Notebook: redesigning a nanobody against a bacterial nucleotidyl transferase domain protein

The target is a polymerase nucleotidyl transferase domain-containing protein from Bacteria, and the binder is a nanobody. Residues are numbered straight along each chain as shown.

Target sequence: MSVSQIKTKIKKQELFLKSEFRVKKIGVFGSYSRNEQKKRSDIDILVEFSEEPGLFKFLALEEFLSQILNAKVDLVMKSALKPHIGKMILKEVNYI

Starting nanobody: EVQLVESGGGLVQAGGSLRLSCVASGIIFSDYYMAWYRQPPGNERDWVATIFSRNAVYADSVKGRFTVSRDNAKNTLYLQMNSLEPEDTATYYCWDLERRIWGQGTLVTVSS

This is the structural model for those sequences.
């Protein structure tokens, strides 16, 4: 699956992600963003919320993204990034 | 002992309808995140639909034809399947995210 296909699948759910999960911004980073993914690579997703969820709702979002992408998703909040590593991730993230 | 039990599968002609049920025993359903999956013969398990507390979301292949609903009084999740196609032939499973449990499955066969 390409990063373009990932973006299309997530974009289709944009209104639902905003309303159900309060997603403000969402993007792909890591191996998929660098086109270095292997067949079974996890998909690294960066998310920013307008209203941060509790743990269960965060896990539900991660599972939902895994469902629509048919792949394991590693979901990361922008607010949880450490400053140095976060700058590197933000340079490569491919926002939807 | 906690179980999810699917029922309502069977043989149906293309264009027909079928309603699947998933009943929880030994627990009350998760109020939030329940899903339907299906496994076509000889293939991997595919996501079908997820119901959240307020709404449901569907895979593209079933959108407009399938509807998920729940009846909390009966502790039951439903999948209404309309305009069935031979490609819908599969064993259908329900999934409870909170408890991380699957049902045993119910077979749906759609003939042309």
């Amino acid at each position: 699956m390409s990063v373009s296909q990932i973006k299309t699948k997530i974009k289709k759910q944009e209104l639902f992600l905003k309303s159900e999960f309060r997603v403000k911004k969402i993007g792909v980073f890591g191996s998929y963003s660098r086109n270095e993914q292997k067949k079974r690579s996890d998909i690294d997703i960066l998310v920013e919320f307008s209203e941060e969820p509790g743990l269960f709702k965060f896990l539900a979002l991660e599972e939902f993204l895994s469902q629509i992408l048919n792949a394991k998703v590693d979901l990361v909040m922008k607010s949880a990034l450490k400053p140095h590593i976060g700058k590197m991730i933000l340079k490569e993230v491919n926002y939807i | 002992e906690v179980q999810l039990v699917e029922s309502g599968g069977g043989l149906v002609q293309a264009g027909g309808s079928l309603r699947l049920s998933c009943v929880a025993s030994g627990i009350i359903f998760s109020d939030y995140y329940m899903a339907w999956y299906r496994q076509p013969p000889g293939n991997e398990r595919d996501w079908v639909a997820t119901i959240f507390s307020r709404n449901a979301v569907y895979a593209d292949s079933v959108k407009g034809r399938f509807t998920v609903s729940r009846d909390n009084a009966k502790n039951t999740l439903y999948l209404q399947m309309n305009s069935l196609e031979p490609e819908d032939t599969a064993t259908y499973y329900c999934w409870d995210l909170e408890r991380r449990i699957w049902g045993q499955g119910t077979l749906v066969t759609v003939s042309s």

Everything here is computed, not measured: the structures and the verdicts of stronger or weaker binding both come from a model's own judgement of the interface, and whether any design really binds is unknown.

Step 1. Y32I and Y33S in CDR1 are combined with F52Y in CDR2. The triple mutant is expected to be a weaker binder than the starting design, which remains the baseline. The model cannot place either version reliably on the target, so there are no contacts to compare. Isoleucine and serine are both smaller than tyrosine, and lost reach is one possible reason.

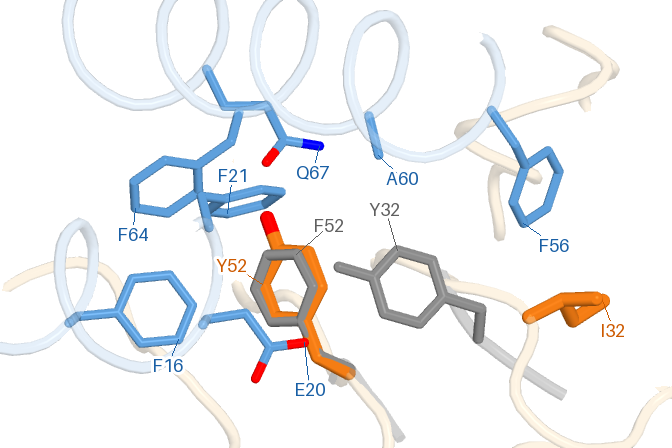
Close-up of Y32I and F52Y, with the old side chains gray, the new ones orange and target residues including E20, F56 and F64 blue. Only one of the repeated predictions is pictured each time, with dashes for its possible hydrogen bonds; the text follows the consensus of the predictions, so the two can differ.

Step 2. S30R in CDR1 is made together with L97F and E98P in CDR3. Predicted binding is improved, and all three mutations carry forward into a new baseline. The model now finds a dependable pose: F97 lies against the target's F56, L59, A60 and E63, and P98 against F56, while R30 has no lasting contact. The broad aromatic ring of F97 probably suits this largely nonpolar patch, but the three mutations are not separated.

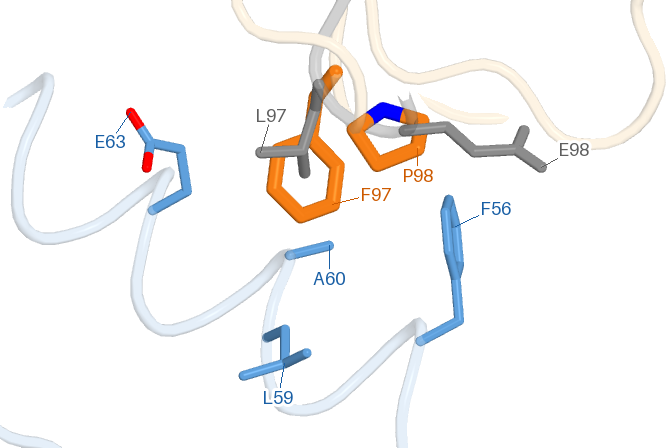
Close-up of L97F and E98P beside the target's F56, L59, A60 and E63.

Step 3. F97N changes a single CDR3 residue of the baseline. It underperforms in silico, and F97 stays. In place of the phenylalanine's contacts with the target's F56, L59, A60 and E63, N97 makes only slight contact with A60 and E63. The binder's Y33 also loses its packing on F64 and its H-bonds to the F64 backbone and to Q67. Asparagine is polar and smaller, which likely explains the poorer fit against nonpolar neighbors.

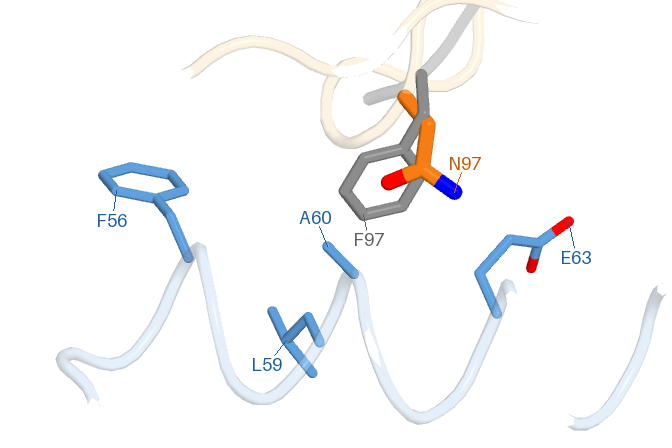
Close-up of F97N beside the target's F56, L59, A60 and E63.

Step 4. Y33V in CDR1, F52W in CDR2 and R100T in CDR3 are tried together. The combination is predicted to destabilize the complex strongly, so the baseline is unchanged. There, Y33 packs against the target's A60, E63, F64 and Q67 and H-bonds to Q67 and the F64 backbone; F52 covers E20, F21, K57 and A60; R100 forms a salt bridge with E63. The variant has no reliable pose. Threonine cannot replace arginine's positive charge opposite E63, which may contribute, but the blame cannot be divided.

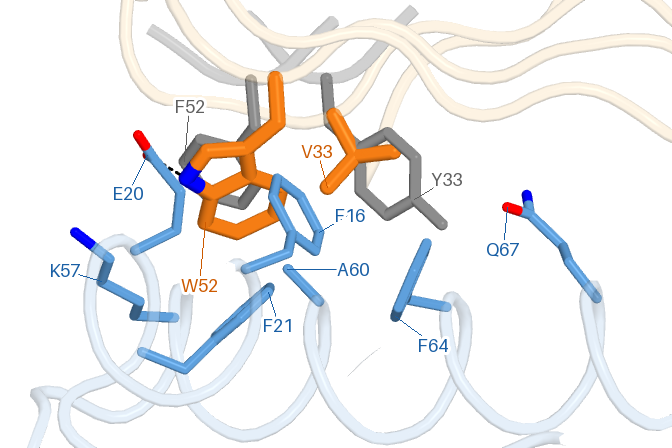
Close-up of Y33V and F52W, with target residues including E20, F21, A60 and F64.

Step 5. Y33V returns, now with S53R and V57L in CDR2. This variant is expected to be a much weaker binder, and none of its mutations is kept. In the baseline, S53 H-bonds to the target's E20 and V57 rests on F16 and F64, alongside the Y33 contacts described in step 4. None of these can be traced in the variant, whose pose is unreliable. An arginine facing E20 looks favorable by charge, so the contacts do not say which mutation does the harm.

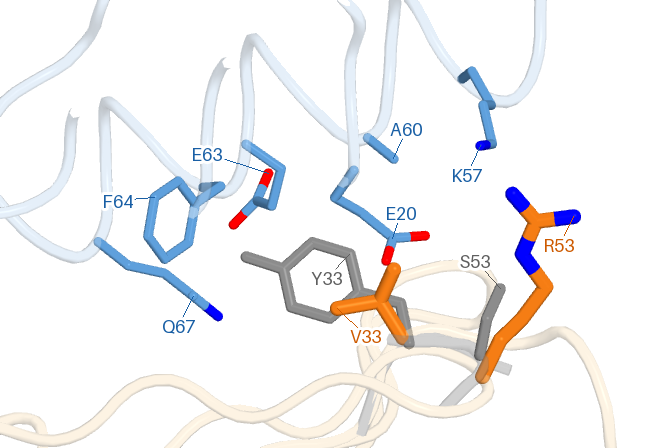
Close-up of Y33V and S53R, laid onto the baseline's pose, with target residues including E20, A60, F64 and Q67.

Step 6. D31L replaces an acidic CDR1 residue with a nonpolar one. Predicted binding is reduced, and D31 is retained. In the baseline, D31 only grazes the target's F56, and the variant gives no trustworthy pose in which to look for L31. So small a contact does not explain the loss, and the cause stays open.

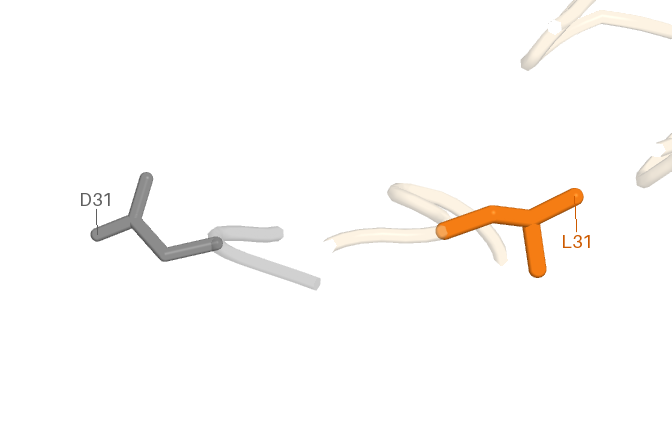
Close-up of D31L, laid onto the baseline's pose, with no target residue close enough to be drawn.

Step 7. D31P and Y33V in CDR1 are joined by T50D in CDR2. In silico the trio underperforms by a wide margin, leaving the baseline as it was. T50 had an H-bond to the target's Q67, next to the Y33 contacts on the same residue and on A60, E63 and F64. With no dependable pose for the variant, their fate is unclear. Valine is much smaller than tyrosine and may leave part of this surface uncovered, though D31P and T50D could matter as much.

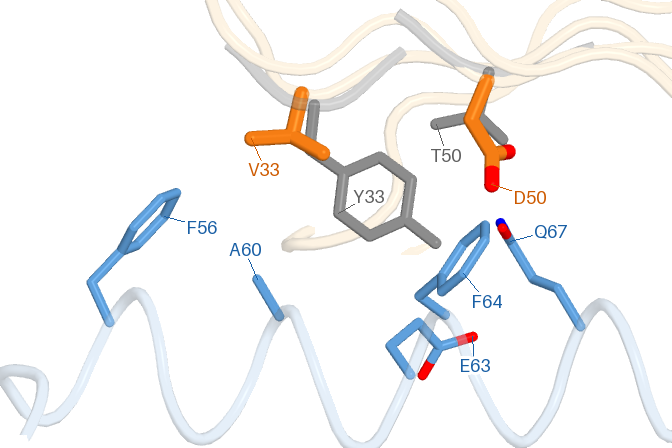
Close-up of Y33V and T50D, laid onto the baseline's pose, with target residues including A60, E63, F64 and Q67.

Step 8. F97L is made alone in CDR3. Predicted binding is essentially unchanged, so F97 is kept. L97 gives up the target's F56 and L59 but still packs against A60 and E63 and adds F64. Nearby, Y33 trades its contacts with E63 and F64 for an H-bond to E20 and packing on K57. Leucine is also nonpolar, which probably lets it stand in where the polar asparagine of step 3 does not.

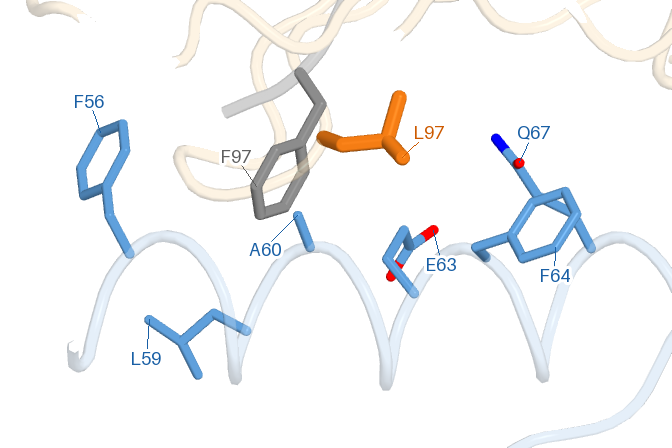
Close-up of F97L, with target residues including F56, L59, A60, E63 and F64.

Step 9. Y33W in CDR1, F52R in CDR2 and F97H in CDR3 go in together. The result is expected to be a far weaker binder, and the baseline keeps all three original residues. Each of them had nonpolar contacts on the target: Y33 and F97 around A60, F52 on F21 and A60 as well as K57. The variant loses its reliable pose. Arginine at 52 would bring positive charge close to the target's K57, a plausible source of repulsion, but the effects cannot be told apart.

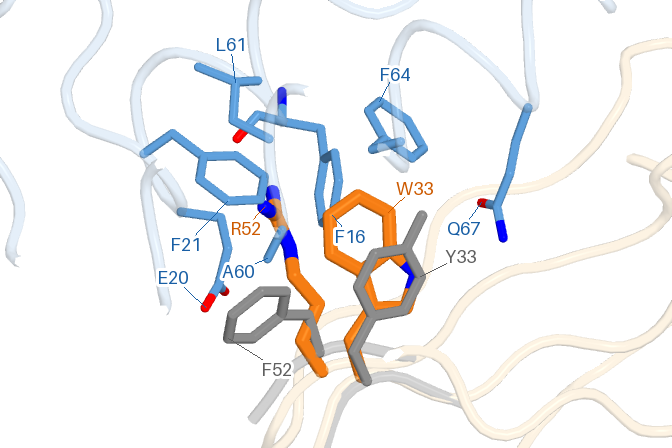
Close-up of Y33W and F52R, laid onto the baseline's pose, with target residues including F16, F21, A60 and F64.

Step 10. Y33W is paired with S53K in CDR2. Together they are predicted to destabilize the complex greatly, and neither is adopted. The baseline's S53 H-bond to the target's E20 and the Y33 contacts around F64 and Q67 have no dependable counterpart here. Lysine's charge should be compatible with E20, so the bulk of tryptophan at 33 is a possible culprit, not an isolated one.

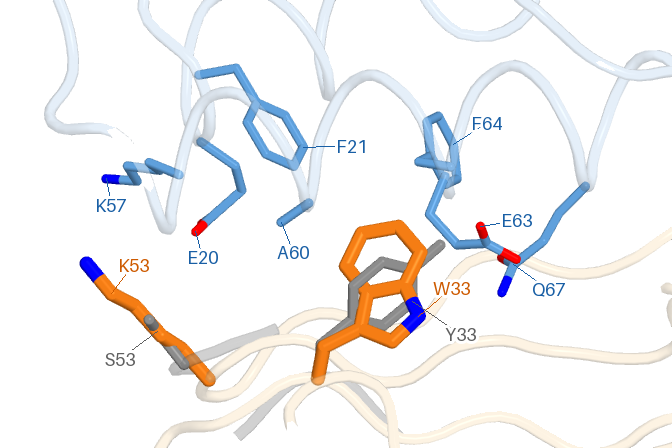
Close-up of Y33W and S53K, with target residues including E20, A60, F64 and Q67.

Step 11. S53P and N55R alter two CDR2 positions. The pair outperforms the baseline in silico and becomes part of it. On paper, contacts are lost: S53 and N55 each had an H-bond to the target's E20, whereas P53 only brushes E20 and R55 keeps just the packing on F16. Y33 also drops its contacts with E63 and F64, and now packs on A60 and H-bonds to its backbone. The contacts therefore do not explain the gain, nor do they show which mutation brings it.

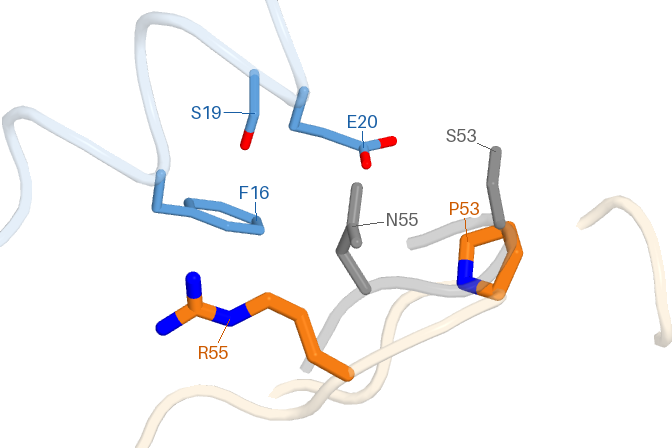
Close-up of S53P and N55R beside the target's F16, S19 and E20.

Step 12. Y33W is tried on the new baseline with R54V and R55K in CDR2. Predicted binding is reduced, and the baseline stands. W33 packs on the target's A60 and E63, where Y33 had A60 alone plus an H-bond to its backbone. K55 still covers F16, and V54 touches E20 as lightly as R54 did, while the unchanged F52 loses its contact with E20. These small differences do not clearly account for the drop, though tryptophan's bulk may again be a poor fit.

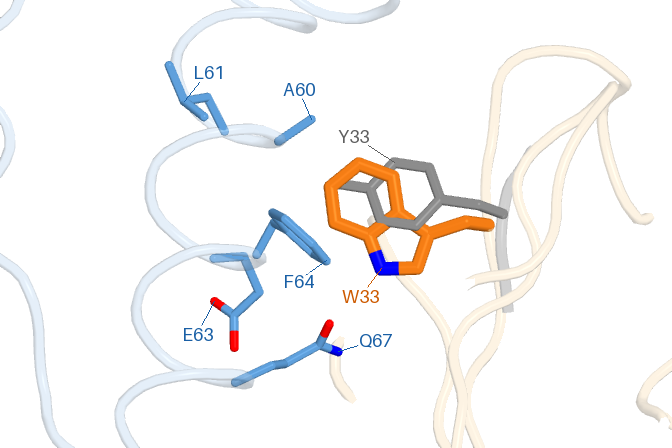
Close-up of Y33W, with target residues including A60, E63, F64 and Q67.

Step 13. Y33M is made alone in CDR1. The mutant is expected to be a much stronger binder, and M33 enters the baseline. The tyrosine's H-bond to the backbone of the target's A60 disappears, but M33 packs on A60, E63 and F64. Its neighbor Y32 gains packing on E20 and F56, while F52 gives up E20. A long, nonpolar side chain probably suits A60 and F64 better than a polar-tipped ring does.

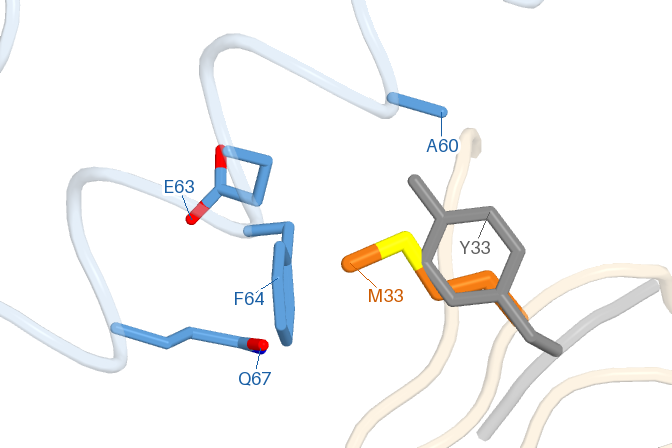
Close-up of Y33M beside the target's A60, E63, F64 and Q67.

Step 14. V57W enlarges a CDR2 side chain. It is predicted to destabilize the complex, so V57 remains. W57 keeps the valine's contacts with the target's F16 and F64 and adds an H-bond to Q13, and T50 now packs on Q67. Against that, R55 leaves F16 and the binder's D60 loses its salt bridge with K12. The larger ring may be crowding its neighbors out of place.

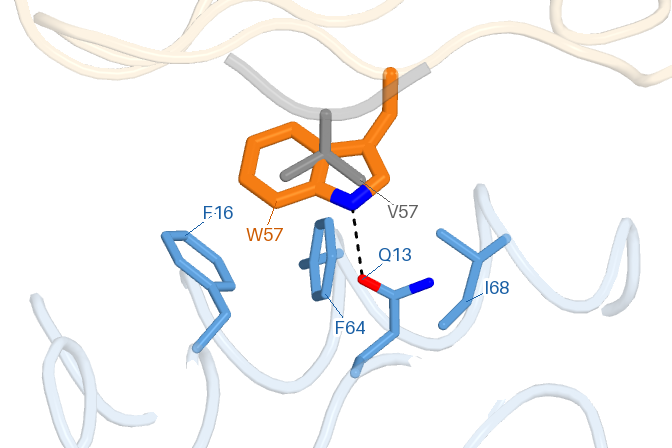
Close-up of V57W beside the target's Q13, F16, F64 and I68.

Step 15. Y32F in CDR1 is combined with V57Y in CDR2. This double mutant underperforms badly in silico, and the baseline holds. F32 still packs on the target's E20, F56, K57 and A60 and adds F21, but without a hydroxyl it loses the H-bond to E20. Y57 reaches Q13 as well as F16 and F64, yet the salt bridge from D60 to K12 is gone, as in step 14, and F97 no longer touches E63. Both mutations may contribute.

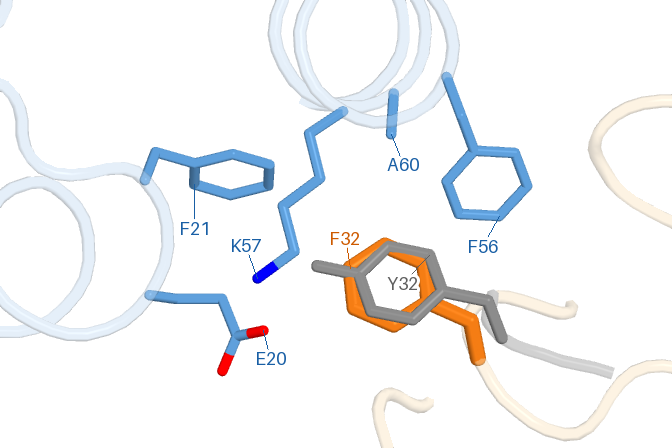
Close-up of Y32F beside the target's E20, F21, F56, K57 and A60.

Step 16. R30S in CDR1 is made with P53G and R54D in CDR2. The set is expected to be a weaker binder, and nothing is carried forward. None of the three positions has a lasting target contact before or after. The visible change is at Y32, which loses its H-bond to the target's E20 and its packing on E20 and K57, while F52 picks up K57. How the mutations cause this shift is not evident from the contacts.

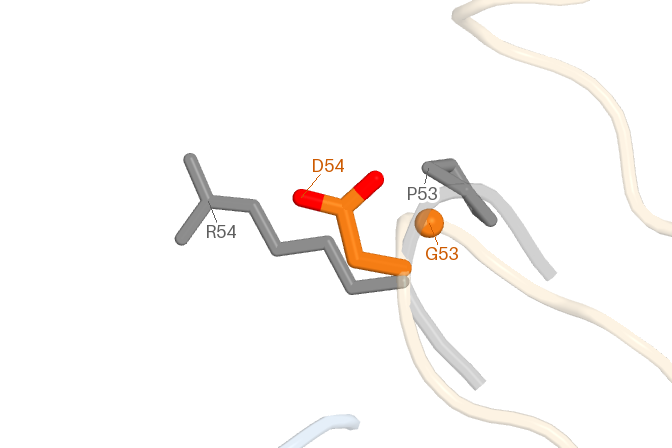
Close-up of P53G and R54D, with no target residue close enough to be drawn.

Step 17. R54D is tested alone. Predicted binding is about the same, and the baseline keeps R54. Even this full reversal of charge has little effect, which fits a side chain that makes no stable contact with the target as either arginine or aspartate.

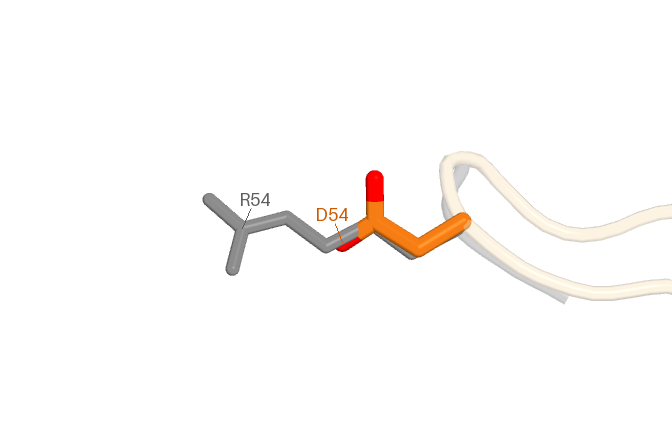
Close-up of R54D, with no target residue close enough to be drawn.

Step 18. R30S and R54D are combined. Again the prediction hardly moves, and the baseline is left alone. Neither position holds on to the target in either form. Since this pair is tolerated, P53G becomes the likeliest source of the loss in step 16, although it is never tried by itself.

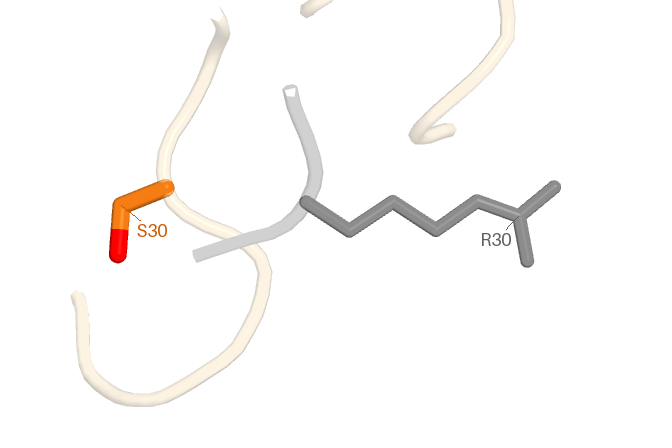
Close-up of R30S, with the old binder laid onto the new pose and no target residue close enough to be drawn.

Step 19. F52Y in CDR2 is joined with F97L in CDR3. The pair is expected to be a far weaker binder, so both phenylalanines stay. In the baseline, F52 packs on the target's F16, F21 and F64, and F97 on F56, L59, A60 and E63; the variant has no reliable pose. F97L alone was tolerated in step 8, on an earlier baseline, so suspicion falls on F52Y, whose added hydroxyl may sit poorly among three phenylalanines.

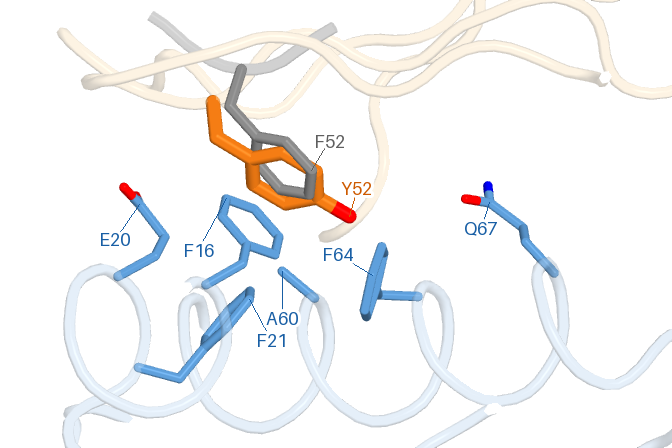
Close-up of F52Y, with target residues including F16, F21, A60 and F64.

The best design overall is the one from step 13, carrying S30R, Y33M, S53P, N55R, L97F and E98P. It is predicted to bind far more strongly than the starting nanobody, in a pose the model holds with confidence.

Final nanobody: EVQLVESGGGLVQAGGSLRLSCVASGIIFRDYMMAWYRQPPGNERDWVATIFPRRAVYADSVKGRFTVSRDNAKNTLYLQMNSLEPEDTATYYCWDFPRRIWGQGTLVTVSS

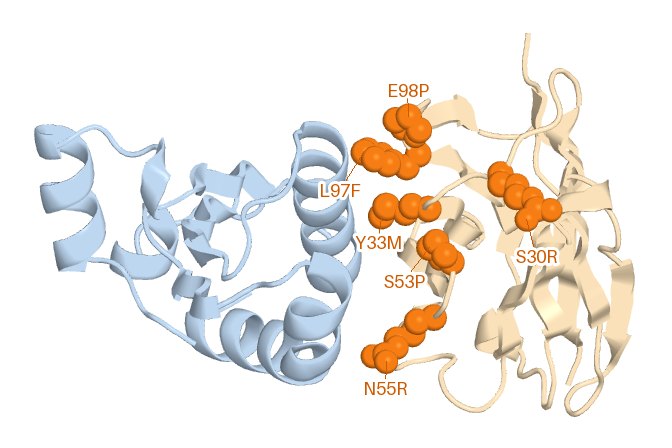
The whole final complex, with the target pale blue, the binder pale orange and the side chains that differ from the start shown as orange spheres.

What this target wants, as far as the predictions go, is a nonpolar surface framed by a few polar and charged contacts. The binder's F52 and V57 cover the target's F16 and F64, with F52 also on F21. M33 covers A60 and F64, and F97 covers F56, L59 and A60.

At 33 the predictions favor a long, nonpolar methionine; serine, valine and tryptophan appear only in weaker combinations. Position 97 wants a nonpolar side chain: leucine alone matches phenylalanine, while asparagine is worse. Phenylalanine looks best at 52, though its replacements were never tested alone. Position 57 favors a small valine, since tryptophan there weakens the prediction by itself.

Around this core, Y32 H-bonds to the target's E20, T50 and Y37 H-bond to Q67, D60 pairs with K12, and R100 pairs with E63. These are worth preserving, though the evidence from mutating Y32, T50 and R100 comes only from combinations, and Y37 and D60 were never changed. P53 and R55 arrived together, so their credit is shared. Positions 30 and 54 appear free to vary in the final design, whereas D31 is best left alone for reasons the contacts do not reveal.

The predictions advise against polar or charged residues in the nonpolar patch, oversized rings at 57, and changes that cost the D60 salt bridge.